# A nanobody against a RelE/ParE family toxin

An aspartate in the middle of an acidic helical face marked the binding site on the target, a type II toxin-antitoxin system RelE/ParE family toxin from Actinomycetes. The starting nanobody (VHH) met it with side chains from both CDR1 and CDR2.

Target sequence: MSDSLWPVRLSPKALAVLDVLPEHAREMLRDVMDIAGRDPWSFPPFDSRDPDGEDVRAAAVGHLTAVYWINRPAGRLYVIDVIWLG

Starting nanobody: QVQLQESGGGLVQPGGSLRLSCAASGFTFSKHRMYWVRQAPEKGLEWVSTIRADGSTTYYKDSVKGRFTVSRDNAKNTLYLQMNSLKPEDAAQYYCATAKEEWSNDEYRGQGTQVTVSS

Predicted complex (target, then binder):
């Protein structure tokens, strides 16, 4: 059976943030990206006013927001940025 | 070898309740984040709920929030989904799942249990 999970790739910017996140925020990021990899459209658009923005999503939990692009041709998610507001 | 076996599905009237179970073996259950997903006829897999390995944090798809409760008993290697106030749109084959590795795009998944909601 093929898996329906979308692979997740983090940008260099997102990786740099991941390296300095406190452990509980890293767990939050893992949680929301596991959800997004299973159902990419489950989180709302990052910018609902962007006419080309339907495939850019914001997964927010607490003070953490992961911004990701649903790369349909490649079949994977690309985490553009991770925002942590303490 | 990893095994996940769902049970507890059945036929229920709208507004009714069911409790699904998922028996896990072949891996260290207490170290794995677990998911419930569902699939209705002619639809893709839809994520329903996630629970962290230690049970400390749960997440729900908005359409089930407040009606479904995911839980786990790490001593019994069992995952649960309590489903209340069931609606026709909840009818689906329900599966429990876990990623094979952290950040993996591959998963273990059971054979599922059918939930049917009819008036």
């Amino acid at each position: 059976m093929s898996d329906s999970l979308w692979p997740v790739r983090l940008s260099p910017k997102a990786l740099a943030v991941l390296d300095v996140l406190p452990e509980h925020a890293r767990e939050m990021l893992r949680d929301v990206m596991d959800i997004a990899g299973r159902d990419p459209w489950s989180f709302p658009p990052f910018d609902s006013r962007d006419p080309d923005g339907e495939d850019v999503r914001a997964a927010a939990v607490g003070h953490l927001t992961a911004v990701y692009w649903i790369n349909r041709p490649a079949g994977r998610l690309y985490v553009i940025d991770v925002i942590w507001l303490g | 070898q990893v095994q996940l076996q769902e049970s507890g599905g059945g036929l229920v009237q709208p507004g009714g309740s069911l409790r699904l179970s998922c028996a896990a073996s072949g891996f260290t259950f207490s170290k794995h984040r677990m998911y419930w997903v569902r699939q209705a006829p002619e639809k893709g897999l839809e994520w329903v709920s996630t629970i962290r390995a230690d049970g400390s944090t749960t997440y729900y798809k908005d359409s089930v929030k407040g009606r479904f409760t995911v839980s786990r008993d790490n001593a019994k290697n069992t995952l649960y989904l309590q489903m209340n106030s069931l609606k026709p749109e909840d009818a689906a084959q329900y599966y429990c799942a876990t990623a094979k590795e952290e950040w993996s795009n591959d998963e273990y998944r059971g054979q599922g249990t059918q939930v049917t909601v009819s008036s």

This aspartate was target D31, flanked by E27 and D34, with I35 and R38 farther along the helix. Numbering runs sequentially along each chain, not by an antibody scheme, and "position" always refers to the binder. All structures, and every gain or loss in binding, were computed rather than measured.

## CDR1 and its neighbors along the target helix

The first design changed R to K at position 33 and ranked about the same as the start. The arginine had formed salt bridges with target E27, D31 and D34 while lying near the like charge of R30. Lysine kept the bridges to D31 and D34, and relief from R30 may have offset the loss of E27. The substitution was not kept.

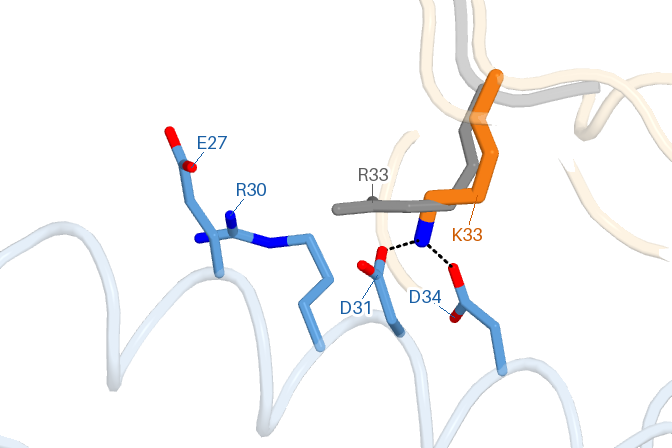
R to K at position 33, with the old side chain in gray, the new one in orange, and target E27, R30, D31 and D34 in blue. Each close-up shows one of several predicted models, with close polar atoms joined by dashes; the text goes by what most predictions agree on, which may be fewer bonds.

Combining Y to F at position 35, Y to R at position 59 and D to S at position 106 weakened predicted binding. Binder Y35 and Y59 had hydrogen-bonded to target D34 and D31, respectively, whereas binder D106 only grazed target L5. The variant could not be placed reliably. Losing the tyrosine hydroxyls was a plausible cause, but no substitution was isolated.

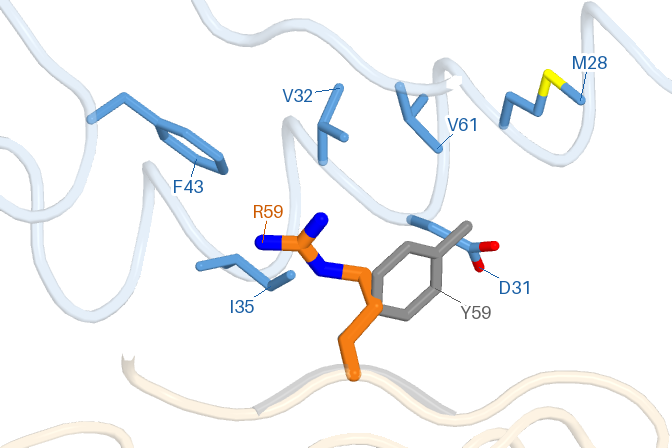
Y to R at position 59, overlaid on the earlier pose among target D31, V32, I35 and V61.

R to H at position 33 ranked worse. No dependable pose emerged, perhaps because histidine, shorter than arginine and mostly neutral, could not sustain the salt bridges to the target's acidic helix.

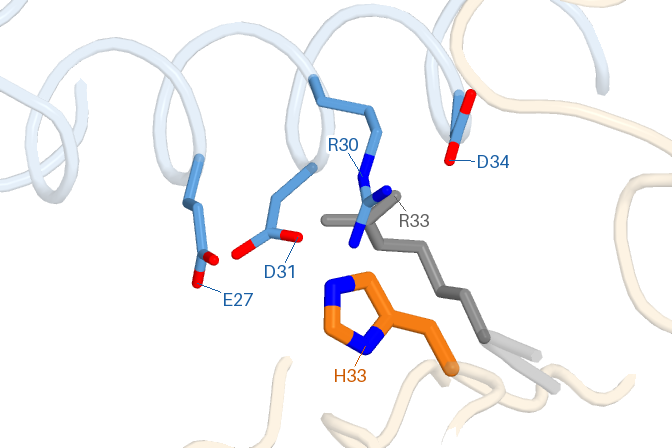
R to H at position 33, beside target E27, R30, D31 and D34.

N to H at position 105 left predicted binding essentially unchanged. Asparagine had rested against target P7, and histidine reached L5 as well. The added contact brought no evident benefit, so the start remained the best design so far.

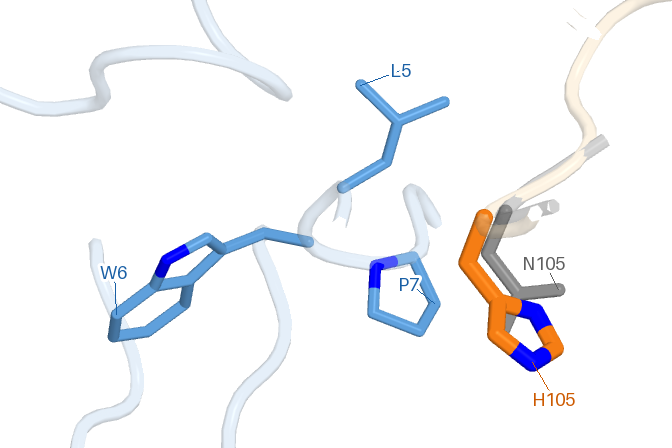
N to H at position 105, near target L5, W6 and P7.

Pairing Y to W at position 35 with E to F at position 107 was computed to be unfavorable. It removed both the hydroxyl that bonded to target D34 and the carboxylate that paired with target R38. Either loss could have mattered, and the new pose was too uncertain to interpret.

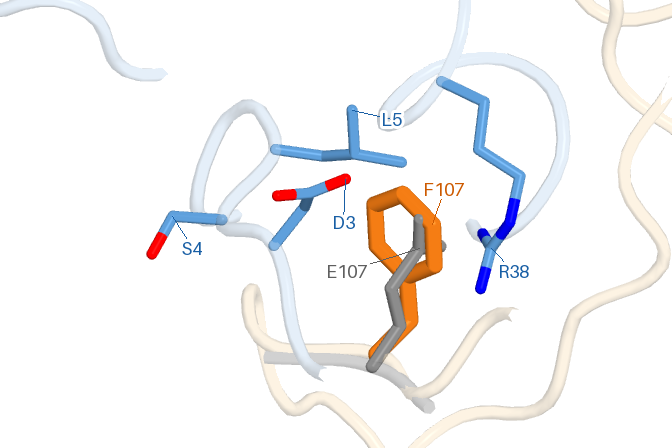
E to F at position 107, with target D3, S4, L5 and R38.

With R to W at position 33, the modelled interaction became far weaker, and no credible pose was found. A bulky, neutral indole was probably a poor replacement for a flexible cation among target E27, D31 and D34.

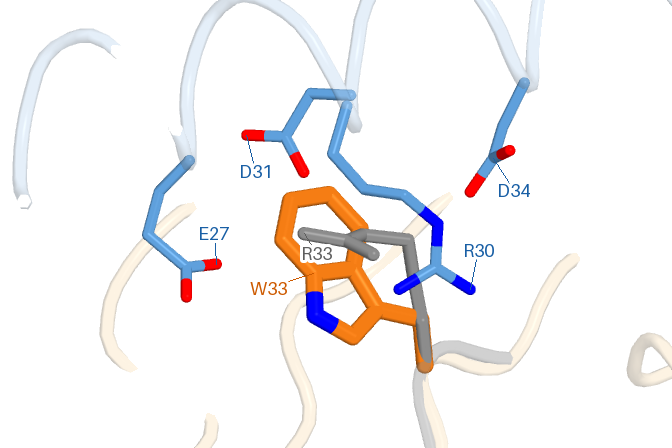
R to W at position 33, overlaid on the earlier pose beside target E27, R30, D31 and D34.

R to E at position 33 was expected to hurt binding. Its contacts could not be established, but a carboxylate would presumably be repelled by the target acids that had paired with arginine. Of the replacements tried here, only the positively charged lysine had matched the start.

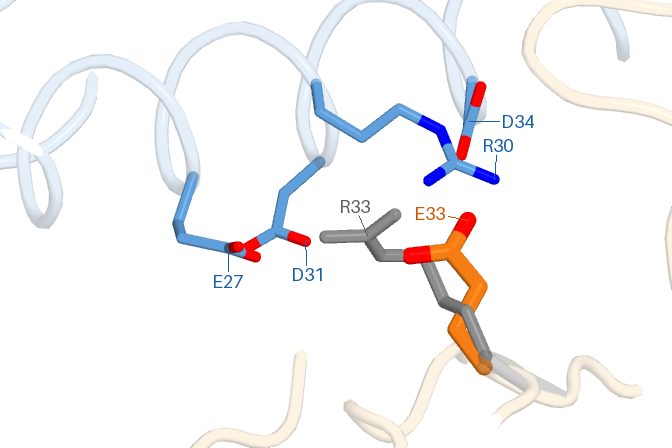
R to E at position 33, superimposed on the earlier pose with target E27, R30, D31 and D34.

The next design combined R to H at position 33, E to P at position 102 and D to E at position 106, and it ranked worse. It gave up the arginine's salt bridges and that between binder E102 and target R30, and had no reliable pose. Histidine had already been unfavorable alone, so the effects of the CDR3 substitutions stayed unresolved.

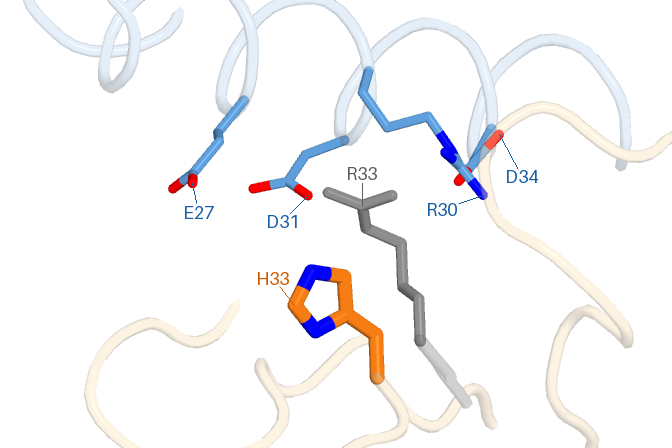
R to H at position 33 in the combined design, near target E27, R30, D31 and D34.

Together, R to K at position 33, Y to W at position 35 and S to T at position 104 strengthened predicted binding. The pose shifted. Binder K33 bridged target D31 and D34, while binder W35 lay against target R38 without the former hydrogen bond to D34. Where serine had only brushed target L5, binder T104 made a backbone hydrogen bond to target R38.

Elsewhere, binder W47 gained packing against target S42 and F43, and binder T50 against target I35. The salt bridges from binder K61 to target D39 and binder E102 to target R30 disappeared, as did the contact of binder W103 with R30. The gain may have reflected this overall reseating and could not be assigned to one substitution. All three were carried forward in the best design so far.

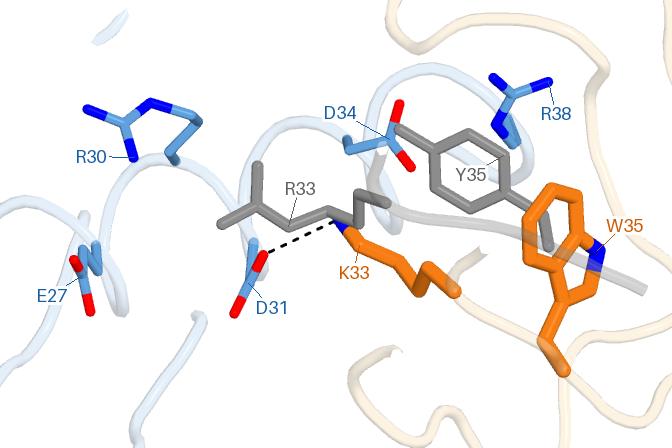
R to K at position 33 and Y to W at position 35, with target D31, D34 and R38.

## The middle of CDR3

W to D at position 103 was computed to be favorable and was retained. In the shifted pose, tryptophan had packed against target V8, M33 and D34, whereas aspartate made only glancing contact with L5. Binder K61 also lost a hydrogen bond to the backbone of target S42. These losses did not explain the improvement. However, binder E102 no longer lay close to target D31, so the loop may have adjusted in a way that eased repulsion between the acids.

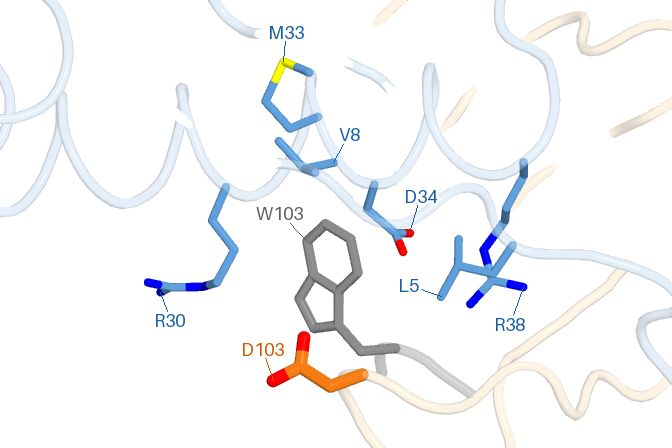
W to D at position 103, with target L5, V8, M33 and D34.

## CDR2 and the adjoining loops

R to Y at position 52 ranked far worse than the best design so far. Arginine had formed salt bridges with target E27 and D31, which a neutral tyrosine cannot supply. The variant had no trustworthy pose, suggesting that the acidic face called for a cation from CDR2 as well as CDR1.

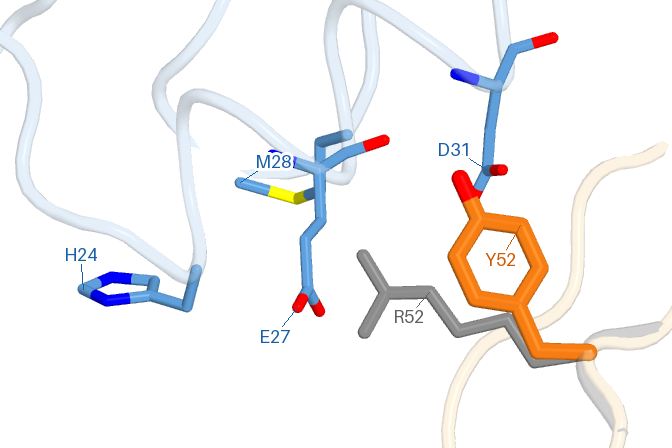
R to Y at position 52, overlaid on the earlier pose near target H24, E27, M28 and D31.

A design with W to I at position 35, T to M at position 50 and Y to H at position 59 had much weaker predicted binding. The outgoing tryptophan had contacted target R38, the threonine I35, and the tyrosine D31 and its nonpolar neighbors. With all of these altered and the resulting pose uncertain, the cost could not be apportioned.

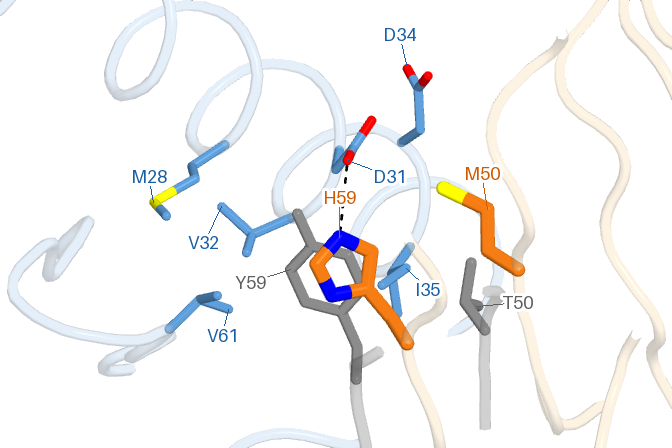
Y to H at position 59 and T to M at position 50, among target D31, V32, I35 and V61.

K to L at position 33 with N to F at position 105 was expected to hurt greatly. Leucine could not keep the salt bridges to target D31 and D34, and phenylalanine added bulk where asparagine had met target L5. No reliable pose was obtained. Loss of charge fitted the earlier results at position 33, although the phenylalanine may have contributed.

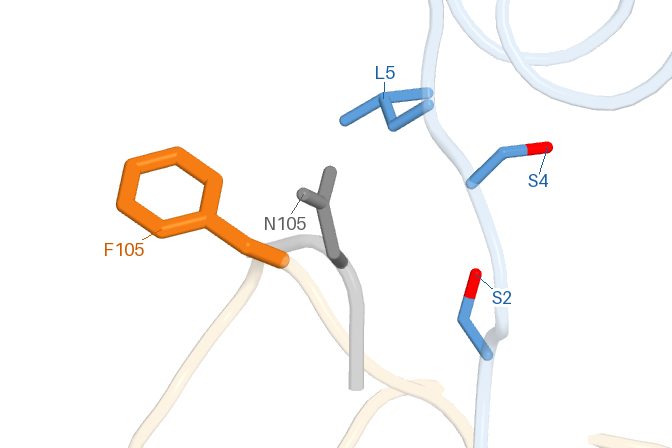
N to F at position 105, superimposed on the earlier pose near target S2, S4 and L5.

After W to M at position 35 and R to F at position 52, the modelled interaction weakened sharply. The ring against target R38 and the charge facing target E27 and D31 were both gone, and the binder could not be positioned with confidence. This echoed the earlier aromatic replacement at position 52, without excluding a cost from methionine.

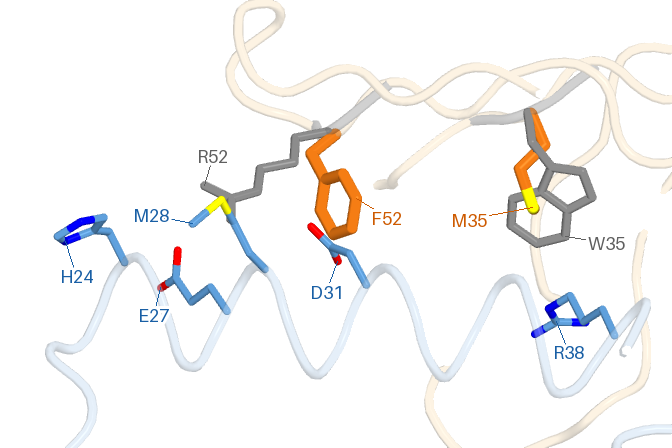
R to F at position 52 and W to M at position 35, overlaid on the earlier pose with target E27, D31 and R38.

Y to V at position 59 was computed to be highly unfavorable. Tyrosine had hydrogen-bonded to target D31 while packing against D31, V32, I35 and V61. Valine gave no dependable pose. Although nonpolar, it lacks the hydroxyl and was probably too short to cover this patch.

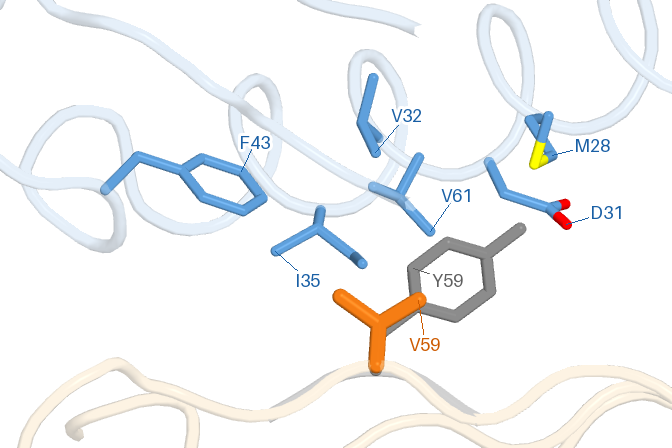
Y to V at position 59, overlaid on the earlier pose among target D31, V32, I35 and V61.

## Around target R38 and the N-terminus

W to Y at position 35 with E to M at position 107 ranked better, and the pair was carried forward. The restored tyrosine kept the packing against target R38 and added hydrogen bonds to D34 and R38. Glutamate had by then only grazed target R38, and methionine scarcely reached target M1. Nevertheless, binder framework residues V37 and L45 now packed against M1, and L45 formed a backbone-to-backbone hydrogen bond with it. Either the tyrosine's bonds or the engaged N-terminus could have contributed.

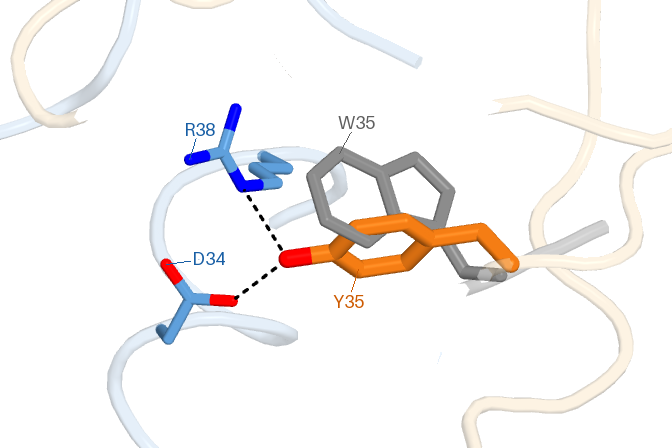
W to Y at position 35, beside target D34 and R38.

M to F at position 107 weakened predicted binding. Phenylalanine made fuller contact than methionine, lying against target M1 and R38, but binder Y35 lost its hydrogen bond to R38. The added packing may have come at the expense of a more useful polar contact.

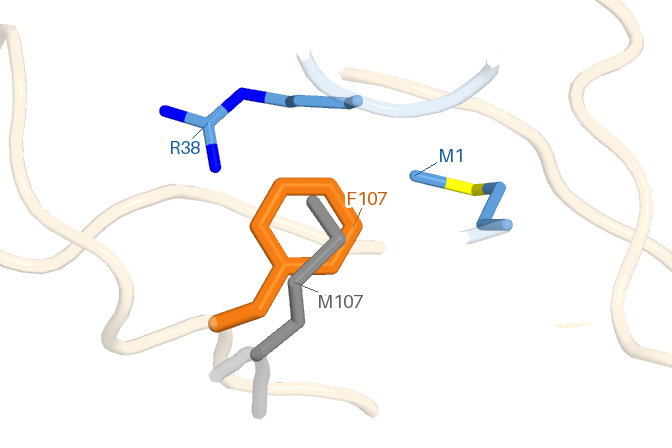
M to F at position 107, with target M1 and R38.

Y to W at position 35, this time alone, ranked worse than the best design so far. Tryptophan still lay against target R38 but lacked the hydrogen bonds to D34 and R38. This isolated a preference for tyrosine in this background, probably owing to its hydroxyl. It also suggested that tryptophan had not been the source of the gain in the earlier triple substitution.

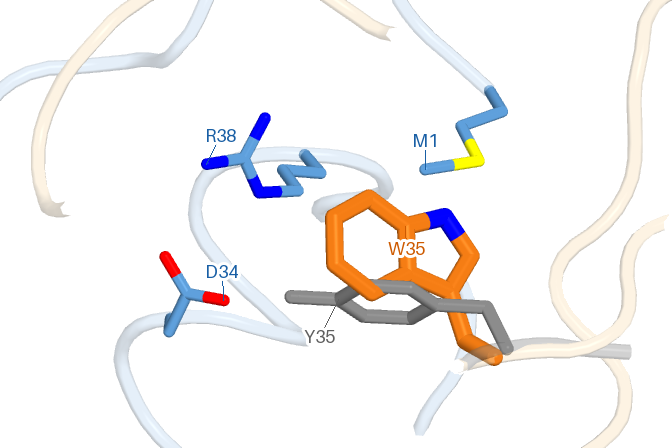
Y to W at position 35, near target M1, D34 and R38.

Y to N at position 35 with R to E at position 52 made the modelled interaction far weaker, leaving no credible pose. Asparagine was probably too short to reproduce the tyrosine's contacts with target D34 and R38, and glutamate placed a negative charge where arginine had paired with target E27 and D31. The two effects were not separated.

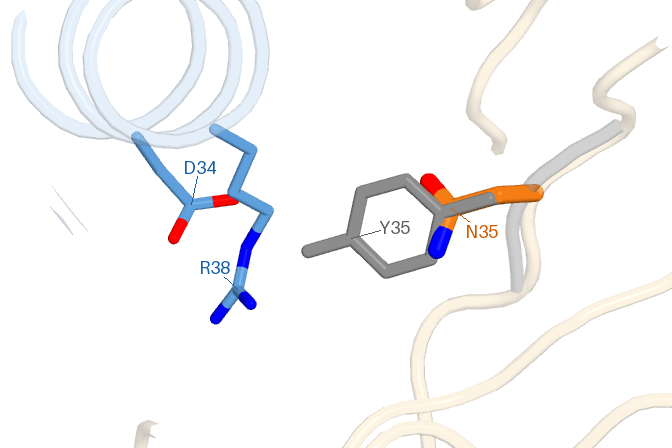
Y to N at position 35, superimposed on the earlier pose with target D34 and R38.

## The whole interface

The best design overall was the one that restored tyrosine at position 35 and introduced methionine at position 107. Its net substitutions were R to K at position 33, W to D at position 103, S to T at position 104 and E to M at position 107. It ranked far better than the start, and its interface was predicted with moderate confidence.

Final nanobody: QVQLQESGGGLVQPGGSLRLSCAASGFTFSKHKMYWVRQAPEKGLEWVSTIRADGSTTYYKDSVKGRFTVSRDNAKNTLYLQMNSLKPEDAAQYYCATAKEEDTNDMYRGQGTQVTVSS

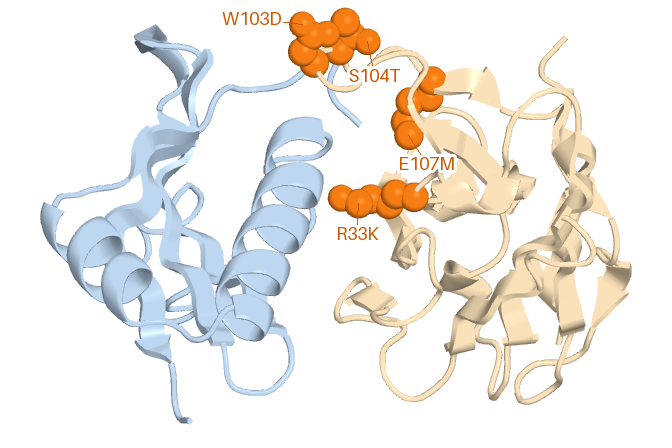
The final complex, with the target in pale blue, the binder in pale orange and the side chains that differ from the start as orange spheres.

The predictions favored positive charge against target E27, D31 and D34, supplied by lysine or arginine at position 33 and arginine at position 52. They also favored tyrosines that could both pack and hydrogen-bond, at position 59 against target D31 and its nonpolar neighbors, and at position 35 against target D34 and R38. Around this core, binder W47 and T50 covered target I35, and binder V37 and L45 held target M1, although none of these was varied alone.

In CDR3, aspartate was preferred to tryptophan at position 103. Binder T104 and N105 hydrogen-bonded to target R38, but the threonine, like the methionine at position 107, entered only in combination. The predictions argued against neutral or acidic residues at positions 33 and 52, against giving up the tyrosine at position 35 or 59, and against phenylalanine at position 107, where extra packing came with the loss of a hydrogen bond to target R38.